# Antibody swaps against a bacterial response regulator

The target was a bacterial response regulator, possibly a single domain of it: RMMDDSFNYSDQPLVLVVDDVPDNLELMSELLLDSYRVKVASTGINALRIAASDTPPDLILLDVMMPGMDGYEVCRALKQNPRTENIPVIFLT

The starting antibody Fv, numbered sequentially along each chain, was: VH: QVQLQQSGAELVKPGASVKLSCKASGYESTYYLANWVRQRPEQGLEWIGWILPSNRSTQYNEKFKGKATLTTDTSSSTAYMQLSRLTSEDSAVYFCARTDVFAFTEYWGQGTLVTVSA VL: DIVMTQSPATLSVTPGDRVSLSCRASQSISDYLHWYQQKSHESPRLLIKYADERASGIPSRFSGSGSGSDFTLSINSVEPEDVGVYYCQNFNFDGSTFGAGTKLELK

The two are predicted to dock like this:
Amino acid sequence: RMMDDSFNYSDQPLVLVVDDVPDNLELMSELLLDSYRVKVASTGINALRIAASDTPPDLILLDVMMPGMDGYEVCRALKQNPRTENIPVIFLT
Amino acid sequence: QVQLQQSGAELVKPGASVKLSCKASGYESTYYLANWVRQRPEQGLEWIGWILPSNRSTQYNEKFKGKATLTTDTSSSTAYMQLSRLTSEDSAVYFCARTDVFAFTEYWGQGTLVTVSA
Amino acid sequence: DIVMTQSPATLSVTPGDRVSLSCRASQSISDYLHWYQQKSHESPRLLIKYADERASGIPSRFSGSGSGSDFTLSINSVEPEDVGVYYCQNFNFDGSTFGAGTKLELK
């Protein structure tokens, strides 16, 4: 069991991990939780909702190969929306 | 304010195909899903599928694969659903709905009645 | 496939009553649950999105709660115009399922 949630302060950067494969989301979350707060999205479309929320991520790690809306299109949509256009995106290949 | 206008009622024979349309008016983003929903007489709502006009990707309820084909014409803001090999069980009202992908703002058309009669 | 189970099937009420409509998902769906109202001979209308967010223009007497697999739509004080069928919907953009609906009627 990881540490008490009370030590995950809001001053840690928030990373959104986007991948349609649950094992990849779990792996990336495990690797990142030591240094970051983490949110996950299993669809590109839901990633857009989270990115535009009242608690936007500081960084988006974005898988390219996803059904429906692929990572390139997600990135394009993010850059067209003033609420999300400045969030850095790193593609996962 | 977005308004959705669906095509008029259809009366067709078994085995035929029909193509239903759903035209949006007003301002809208290019990032919305056009959903289709069936409601048979005195029954609940059945989700058929959606199409994303920006890249024409689709998602179908497995029950409707091979029955429904979703397409779109972004220049006219119109979504289409073709229903093929119609039987009496396909007699229903068919709704379209458009869902914005960022905010989940949703608008519904008025429905199109399809009657399949021998 | 995710099954959405709504209860009760029919709810008979008197104006002013506080009512709760239940929706249960066959597996966890997080907050990807939406509520709709359909009045006789009308298109469905979105009431609540993402379990607890009221859609634009929806009266404050409607509220949603729950997460995971158990969800509730509450109407604080029923009005005569609330008669209709209420549907829950699981929708995370990778597919969708509606419940069978709860019919709200006046006694």
């Amino acid at each position: 069991r990881m540490m008490d949630d009370s030590f995950n302060y809001s001053d840690q950067p928030l990373v959104l991990v986007v991948d349609d494969v649950p094992d990849n989301l779990e792996l990336m979350s495990e690797l990142l939780l030591d240094s970051y707060r983490v949110k996950v999205a299993s669809t590109g479309i839901n990633a857009l909702r989270i990115a535009a929320s009242d608690t936007p991520p500081d960084l988006i790690l974005l898988d390219v190969m996803m059904p429906g809306m692929d990572g390139y299109e997600v990135c394009r949509a993010l850059k067209q929306n003033p609420r999300t256009e400045n969030i850095p995106v790193i593609f996962l290949t | 304010q977005v308004q959705l206008q669906q095509s008029g009622a259809e009366l067709v024979k078994p085995g035929a195909s029909v193509k239903l349309s759903c035209k949006a008016s007003g301002y809208e983003s290019t990032y919305y899903l056009a959903n289709w929903v069936r409601q048979r007489p005195e029954q609940g709502l059945e989700w058929i599928g959606w199409i994303l006009p920006s890249n024409r990707s689709t998602q179908y309820n497995e029950k409707f694969k091979g029955k429904a084909t979703l397409t779109t014409d972004t220049s006219s803001s119109t979504a289409y659903m073709q229903l093929s090999r119609l039987t009496s069980e396909d007699s229903a009202v068919y709704f379209c709905a458009r869902t914005d992908v960022f905010a989940f703002t949703e608008y519904w058309g008025q429905g199109t009645l399809v009657t399949v009669s021998a | 496939d995710i099954v959405m189970t709504q209860s009760p099937a029919t709810l008979s009420v008197t104006p002013g009553d506080r009512v709760s409509l239940s929706c249960r998902a066959s597996q966890s769906i997080s907050d990807y649950l939406h509520w709709y109202q359909q009045k006789s001979h009308e298109s469905p209308r979105l009431l609540i999105k993402y379990a607890d967010e009221r859609a634009s223009g929806i009266p404050s007497r409607f509220s949603g709660s729950g997460s995971g697999s158990d969800f509730t739509l509450s109407i604080n004080s029923v009005e005569p115009e609330d008669v209709g069928v209420y549907y829950c919907q699981n929708f995370n953009f990778d597919g969708s399922t509606f419940g069978a609906g709860t019919k709200l009627e006046l006694k």

All structures and binding effects here were computed, and none has been tested by experiment.

## VH Ser54Arg, VH Ser57Val and VL Tyr50Leu

This mutant, altered in CDR-H2 and CDR-L2, ranked far lower than the starting design, our first incumbent. VH Ser57 had rested on the target's Gly68 and VL Tyr50 on its Arg49, while VH Ser54 had no steady partner. The model could not place the mutant reliably, leaving the cause unclear.

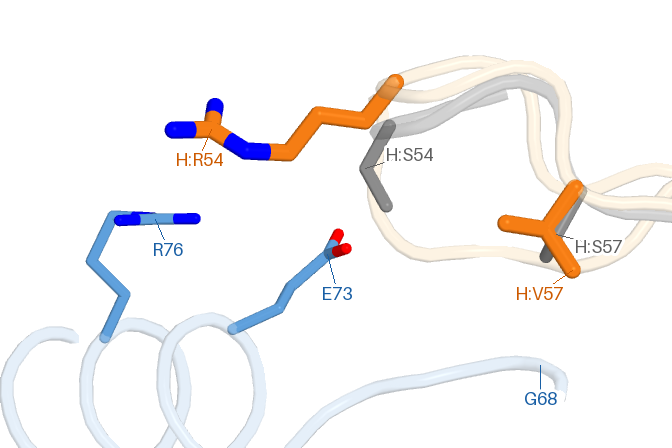
VH Ser57Val and Ser54Arg are overlaid on the earlier pose near Gly68, Glu73 and Arg76, with old side chains gray, new ones orange and target residues blue. In every panel, a dashed line is a polar contact in that particular model; the discussion ignores those that don't recur across predictions.

## VH Thr30Ile and VL Asp94Leu

With these swaps in CDR-H1 and CDR-L3, predicted affinity was much lower. The original residues only grazed the target's Gln80 and Thr43, respectively. No dependable pose emerged, and such faint contacts do not explain the drop.

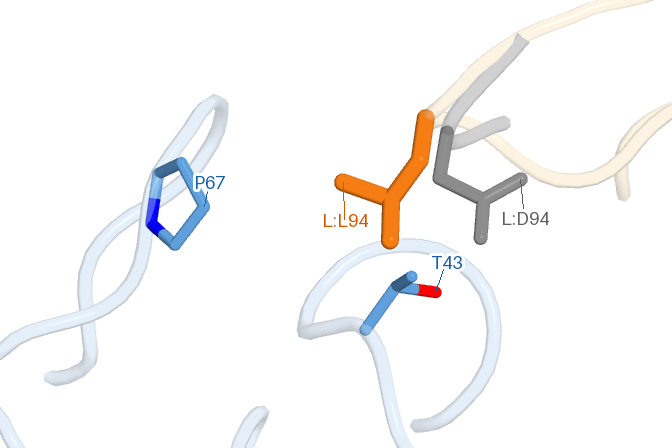
VL Asp94Leu is overlaid on the earlier pose near Thr43 and Pro67.

## VH Tyr31Trp and VL Phe93Gly

This pair came out far ahead in the prediction and became the incumbent. In CDR-H1, tyrosine had packed against the target's Met69 and Ala77. Tryptophan kept both, reached the helical residues Arg76 and Gln80, and hydrogen-bonded to Gln80. Its broader ring plausibly suited this wide patch.

In CDR-L3, glycine gave up phenylalanine's packing on the target's Ile45, while the neighboring VL Asn92 gained a backbone hydrogen bond to Thr43. VH Trp50 settled against Gly68, and VH Asn55 lost its hydrogen bonds to Gly68 and Glu73. We cannot divide the credit between the swaps.

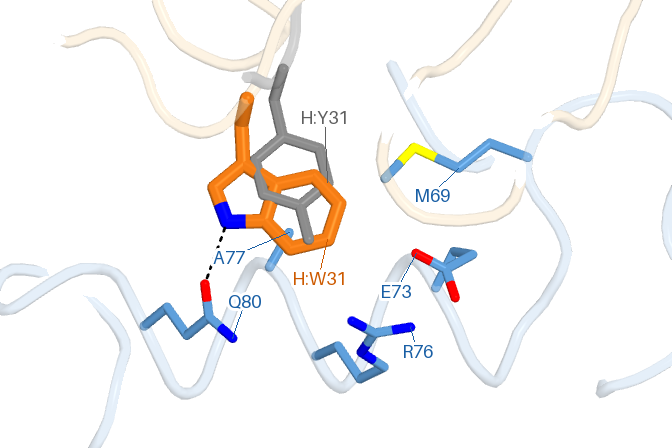
VH Tyr31Trp is shown with Met69, Glu73, Arg76, Ala77 and Gln80.

## VH Ser57Asn, VL Asp94Leu and VL Gly95Leu

These swaps were predicted to strengthen binding, and all three entered the incumbent. VH Ser57 had by now only brushed the target's Gly68, whereas the longer asparagine hydrogen-bonded to that loop's backbone. VL Leu94 traded a faint touch on Thr43 for packing on Pro67, a natural nonpolar partner. VL position 95 made no steady contact either way. Notice that VL Asp94Leu had already appeared in a losing mutant, so context mattered.

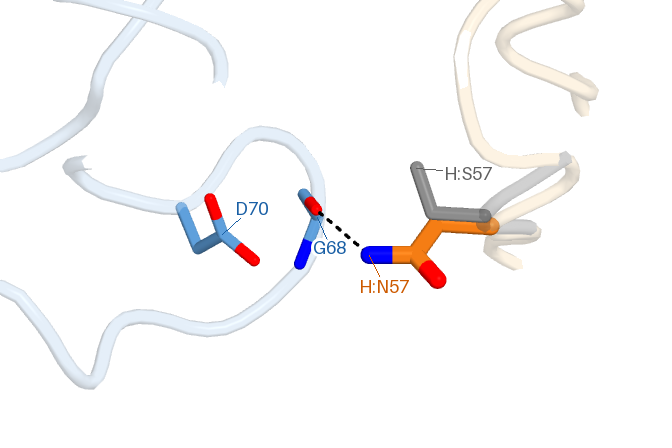
VH Ser57Asn is shown with Gly68 and Asp70.

## VH Leu33Lys and VL Tyr32Phe

By the model, this mutant was far less likely to bind, and its pose was uncertain. In the incumbent, VH Leu33 lay against the target's Ile45 and VL Tyr32 against Asn46. Burying a charge beside isoleucine may have been costly, though the lost tyrosine hydroxyl could also have mattered.

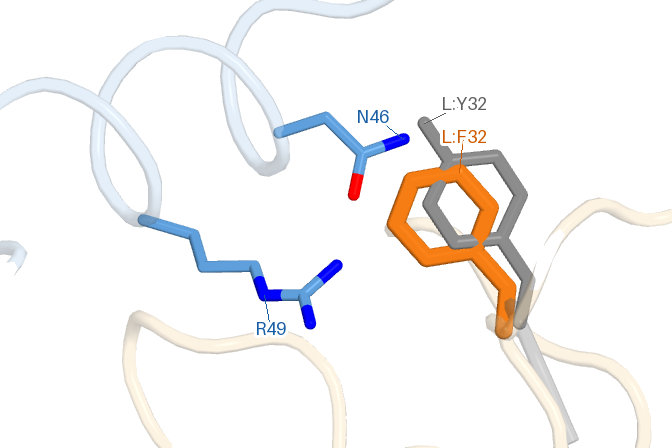
VL Tyr32Phe is overlaid on the earlier pose near Asn46 and Arg49.

## VH Leu52Met, VH Phe102Trp and VL Gly93Ile

This combination ranked far below the incumbent. In CDR-H3, tryptophan kept phenylalanine's contacts with the target's Leu48, Ala77 and Asn81, and added Ala52, Leu78 and Thr84. VH Met52 still met Met69, and VL Ile93 packed on Thr43 and Ile45.

However, the hydrogen bonds from VH Ser54 to Glu73 and from VL Asn92 to Thr43 disappeared, as did VH Gln59's contact with Gly68. The extra bulk perhaps pushed these partners apart.

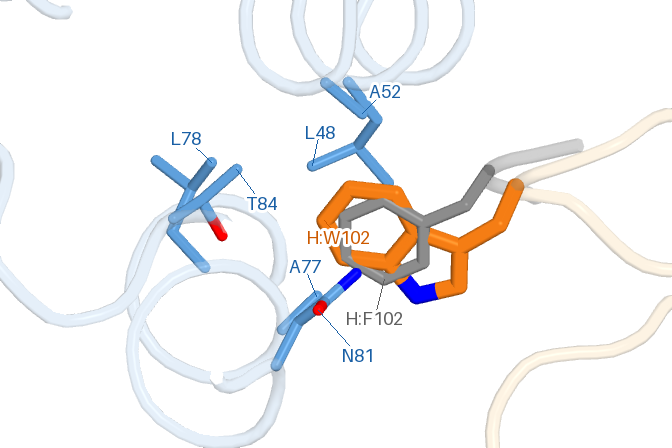
VH Phe102Trp is shown with Leu48, Ala52, Ala77, Leu78, Asn81 and Thr84.

## VH Asn55Asp and VH Gln59Lys

These CDR-H2 swaps were predicted to weaken binding greatly. Like the asparagine before it, VH Asp55 sat against the target's Glu73, but it brought a negative charge that probably repelled the glutamate. VH Lys59 lost glutamine's contact with Gly68. VH Ser54's hydrogen bond to Glu73 also went, along with the salt bridges from VL Asp31 and VL Glu53 to Arg49.

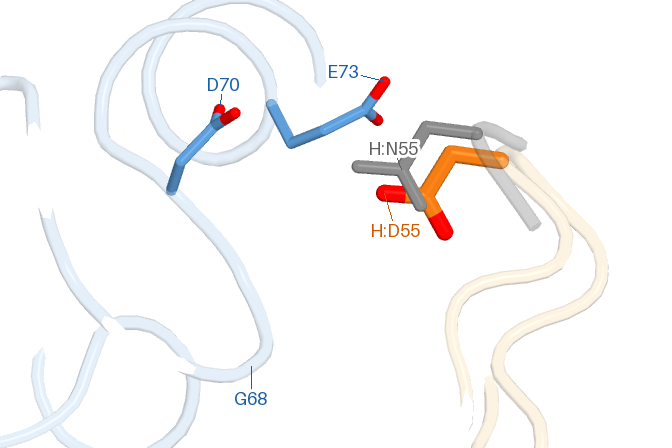
VH Asn55Asp is shown with Gly68, Asp70 and Glu73.

## VH Asn55Ser, VH Val101Phe and VL Asp31Asn

Here the mutant fell far behind in the prediction, with no trustworthy pose. VH Val101 had fitted against the target's Ile45 and Leu48, where a ring may have been too large. The other swaps shortened the side chain against Glu73 and removed a charge paired with Arg49.

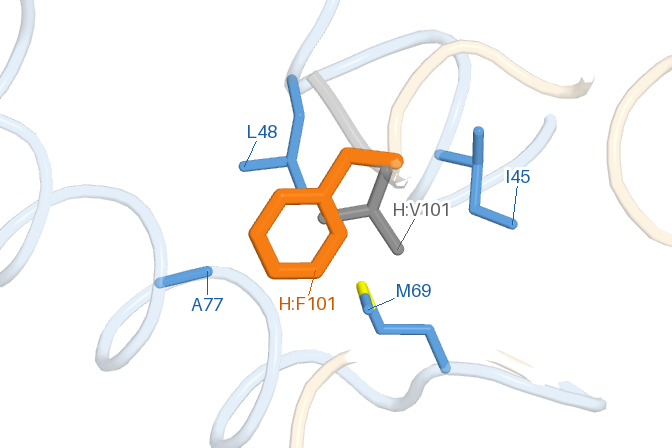
VH Val101Phe is shown with Ile45, Leu48, Met69 and Ala77.

## VH Trp31Asn, VH Leu52Val and VL Asn92Leu

Predicted affinity dropped steeply for this trio, and its placement was unresolved. VH Trp31 had spanned the target's Met69, Glu73, Arg76, Ala77 and Gln80, a surface asparagine could hardly cover. Valine shortened another contact with Met69. VL Asn92 had made backbone hydrogen bonds to Thr43 and Asn46, so leucine's effect there was harder to infer.

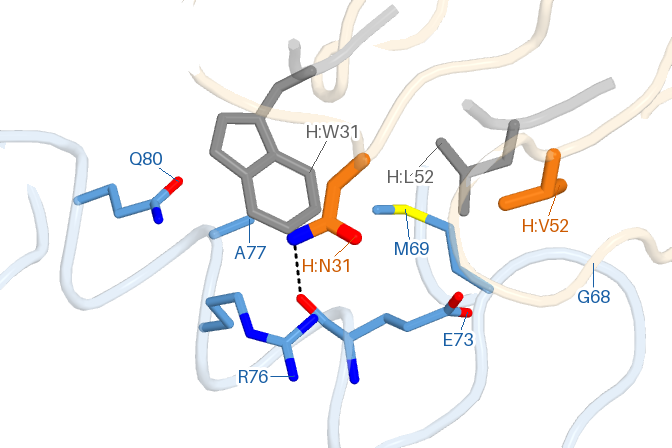
VH Trp31Asn and Leu52Val are shown with Gly68, Met69, Glu73, Arg76, Ala77 and Gln80.

## VH Trp31Arg and VH Asn57Pro

This pair ranked much lower, and the model found no convincing complex. Arginine replaced the broad ring with a flexible, positive side chain near the target's Arg76. Proline removed the amide that had bonded to Gly68. Either could have hurt.

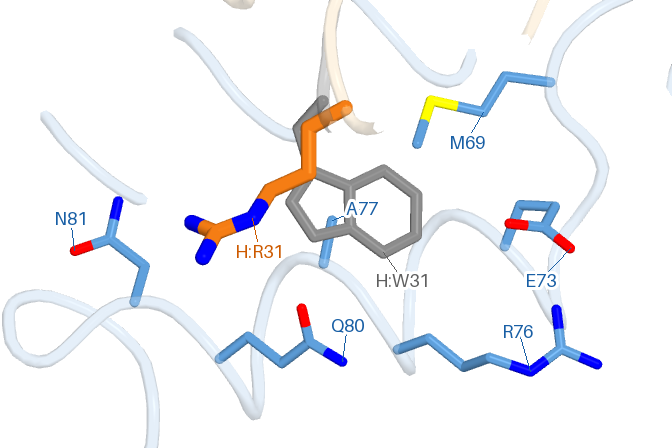
VH Trp31Arg is overlaid on the earlier pose near Met69, Glu73, Arg76, Ala77, Gln80 and Asn81.

## VH Leu52Gly, VH Asn55Phe and VL Tyr32Met

The model judged this mutant much less likely to bind and could not settle its position. Glycine removed the side chain covering the target's Met69, phenylalanine put a nonpolar ring where asparagine had met Glu73, and methionine replaced the ring on Asn46. The first two looked chemically costly, but neither was tested alone.

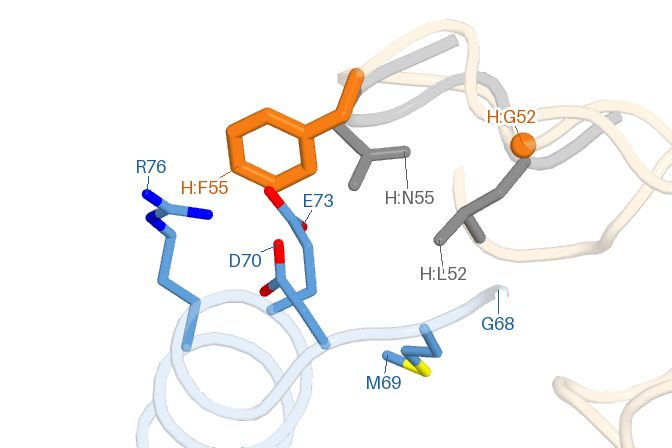
VH Asn55Phe and Leu52Gly are overlaid on the earlier pose near Gly68, Met69, Asp70, Glu73 and Arg76.

## VH Leu52Lys, VL Tyr32Lys and VL Tyr50Thr

These swaps came out far behind in the prediction, again without a credible pose. The original residues had packed on the target's Met69, Asn46 and Arg49, respectively. Lysine probably suited the nonpolar Met69 poorly, and threonine offered Arg49 less surface than tyrosine.

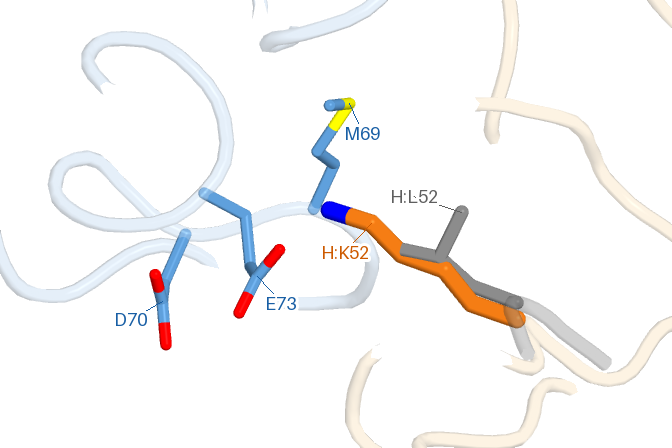
VH Leu52Lys is overlaid on the earlier pose near Met69, Asp70 and Glu73.

## VL Tyr50Gln, VL Asn92Asp and VL Gly93Asp

This light-chain mutant ranked lower than the incumbent. VL Asp93 packed on the target's Ile45 and formed a salt bridge with Arg49, which also gained contacts from CDR-H3. But VL Asp31 lost its own bridge, VL Gln50 lost tyrosine's packing on Arg49, and VL Asp92 lacked the backbone hydrogen bonds to Thr43 and Asn46. The new contacts apparently did not repay the old.

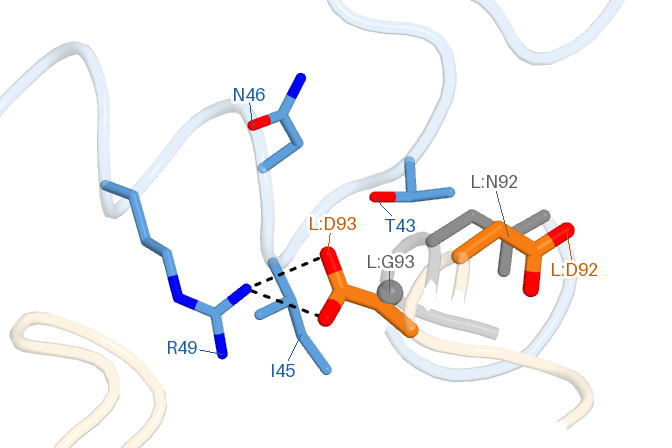
VL Gly93Asp and Asn92Asp are shown with Thr43, Ile45, Asn46 and Arg49.

## VH Thr30Ile, VH Pro53Gly and VL Tyr32Leu

Predicted affinity was higher for this mutant, and it became the incumbent. VL Leu32 packed on the target's Asn46 as tyrosine had, so that contact needed no ring. VH Ile30 newly grazed Arg76 and Gln80, while VH position 53 had no steady contact before or after. Glycine may have relaxed CDR-H2, but the contacts do little to explain the gain.

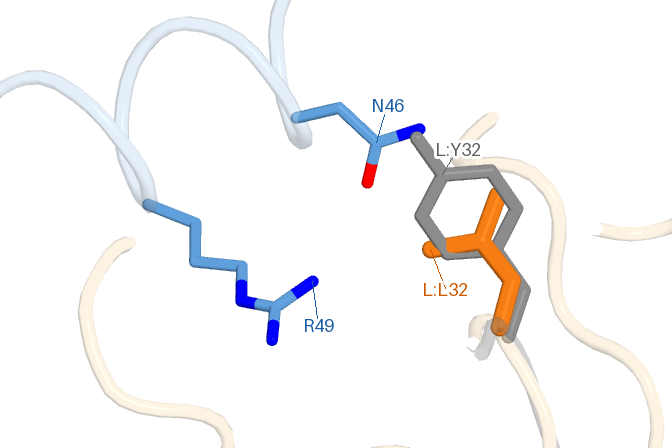
VL Tyr32Leu is shown with Asn46 and Arg49.

## VH Thr99Ile, VH Ala103Ser and VL Leu32Phe

Together these were predicted to weaken binding. Neither CDR-H3 position touched the target steadily before or after, and VL Phe32 kept leucine's contact with Asn46. Elsewhere, VH Phe104 gained Ile45, but VH Phe102 left Leu48, VL Glu53 lost its bridge to Arg49, and VL Asn92 lost its bond to Asn46. The cost therefore seemed indirect.

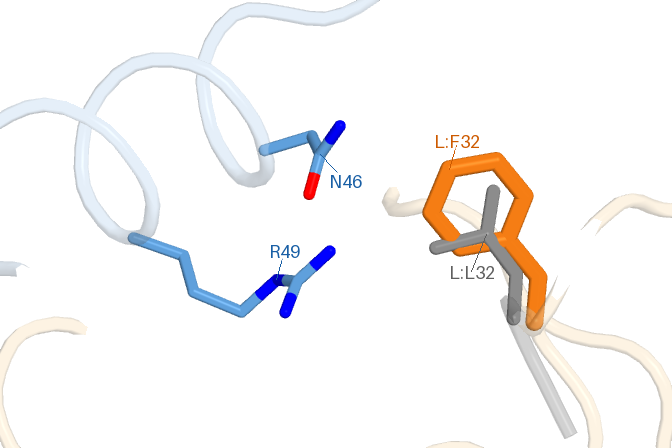
VL Leu32Phe is shown with Asn46 and Arg49.

## VL Asp31Asn, VL Tyr50Asn and VL Leu94Gly

This mutant came out behind in the prediction. Neither asparagine held the target's Arg49, where aspartate had supplied a charge and tyrosine a ring, and VL Glu53's bridge went too. VL Gly94 gave up the packing on Pro67. New heavy-chain contacts with Ile45, Ala52 and Gly68 apparently could not compensate.

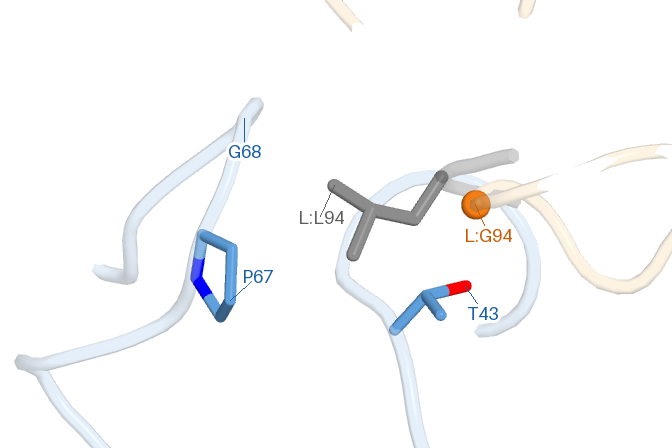
VL Leu94Gly is shown with Thr43, Pro67 and Gly68.

## VH Asn55Asp, VH Asn57Asp and VL Gly93Ala

These swaps ranked far lower and yielded no reliable pose. VH Asp55 again risked repelling the target's Glu73, and VH Asp57 lacked the amide donor that probably held Gly68's backbone. Alanine added a methyl where glycine had skimmed Thr43, Ile45 and Asn46.

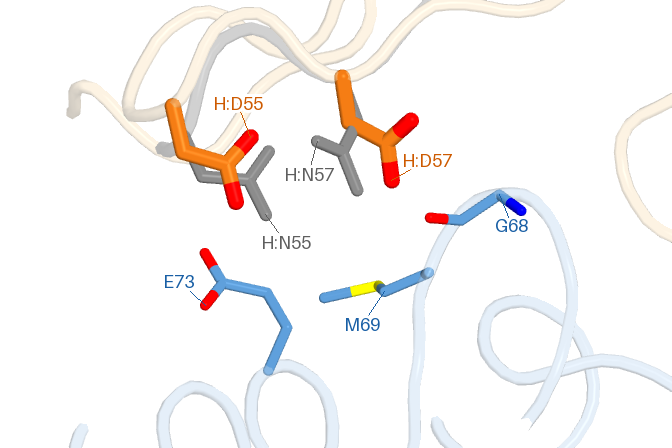
VH Asn57Asp and Asn55Asp are overlaid on the earlier pose near Gly68, Met69 and Glu73.

## VH Trp31Lys and VL Phe91Ile

By the model, this pair was far less likely to bind, and its pose remained uncertain. VL Phe91 had only brushed the target's Ile45. Losing tryptophan's broad packing and its hydrogen bond to Gln80 seemed the likelier cause, though it was not isolated.

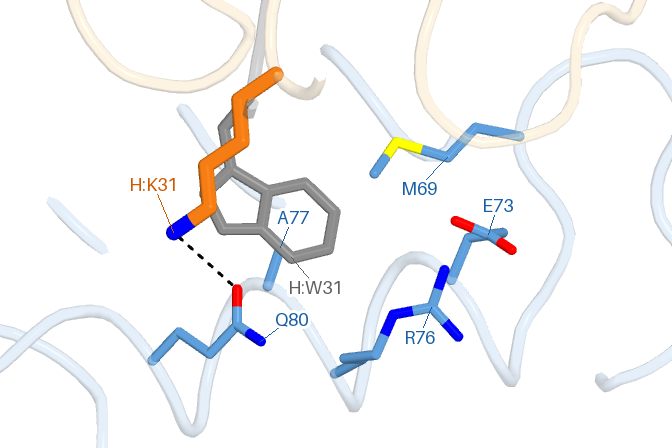
VH Trp31Lys is shown with Met69, Glu73, Arg76, Ala77 and Gln80.

## The resulting design

The best design carried VH Thr30Ile, Tyr31Trp, Pro53Gly and Ser57Asn, with VL Tyr32Leu, Phe93Gly, Asp94Leu and Gly95Leu. It ranked far higher than the start, and its interface was confidently predicted.

Its sequence was: VH: QVQLQQSGAELVKPGASVKLSCKASGYESIWYLANWVRQRPEQGLEWIGWILGSNRNTQYNEKFKGKATLTTDTSSSTAYMQLSRLTSEDSAVYFCARTDVFAFTEYWGQGTLVTVSA VL: DIVMTQSPATLSVTPGDRVSLSCRASQSISDLLHWYQQKSHESPRLLIKYADERASGIPSRFSGSGSGSDFTLSINSVEPEDVGVYYCQNFNGLLSTFGAGTKLELK

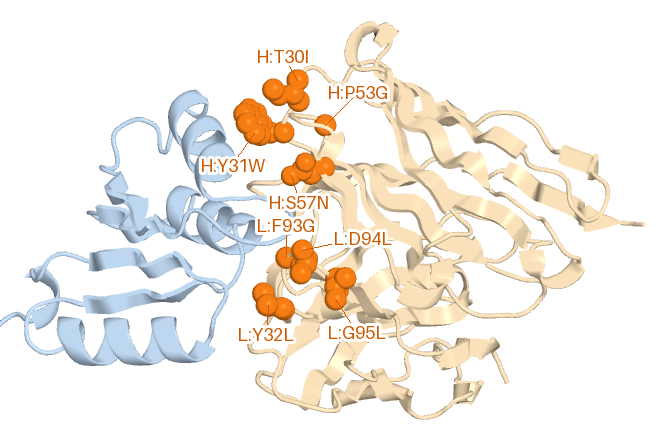
The whole final complex is shown with the target pale blue, the binder pale orange and side chains differing from the start as orange spheres.

## What this target wants

The predictions favored a broad aromatic at VH 31, with tryptophan reaching from the target's Met69 to Gln80. Nonpolar side chains carried the adjoining surface: VH Leu52 on Met69, VH Leu33 and Val101 on Ile45, and VH Phe102 on Leu48 and Ala77. Around Gly68 and Glu73, the model preferred neutral polar residues at VH 54, 55 and 57, alongside VH Trp50.

On the light chain, it favored VL Asp31, Glu53 and Tyr50 around the target's Arg49, leucines at VL 32 and 94 against Asn46 and Pro67, and VL Gly93 beside the backbone hydrogen bonds of VL Asn92.

Because swaps always came in groups, the cautions are inferences. The predictions argued against acids beside Glu73, charges on the nonpolar contacts, replacing VH Trp31, stripping Arg49 of its partners, and adding bulk at the expense of existing hydrogen bonds.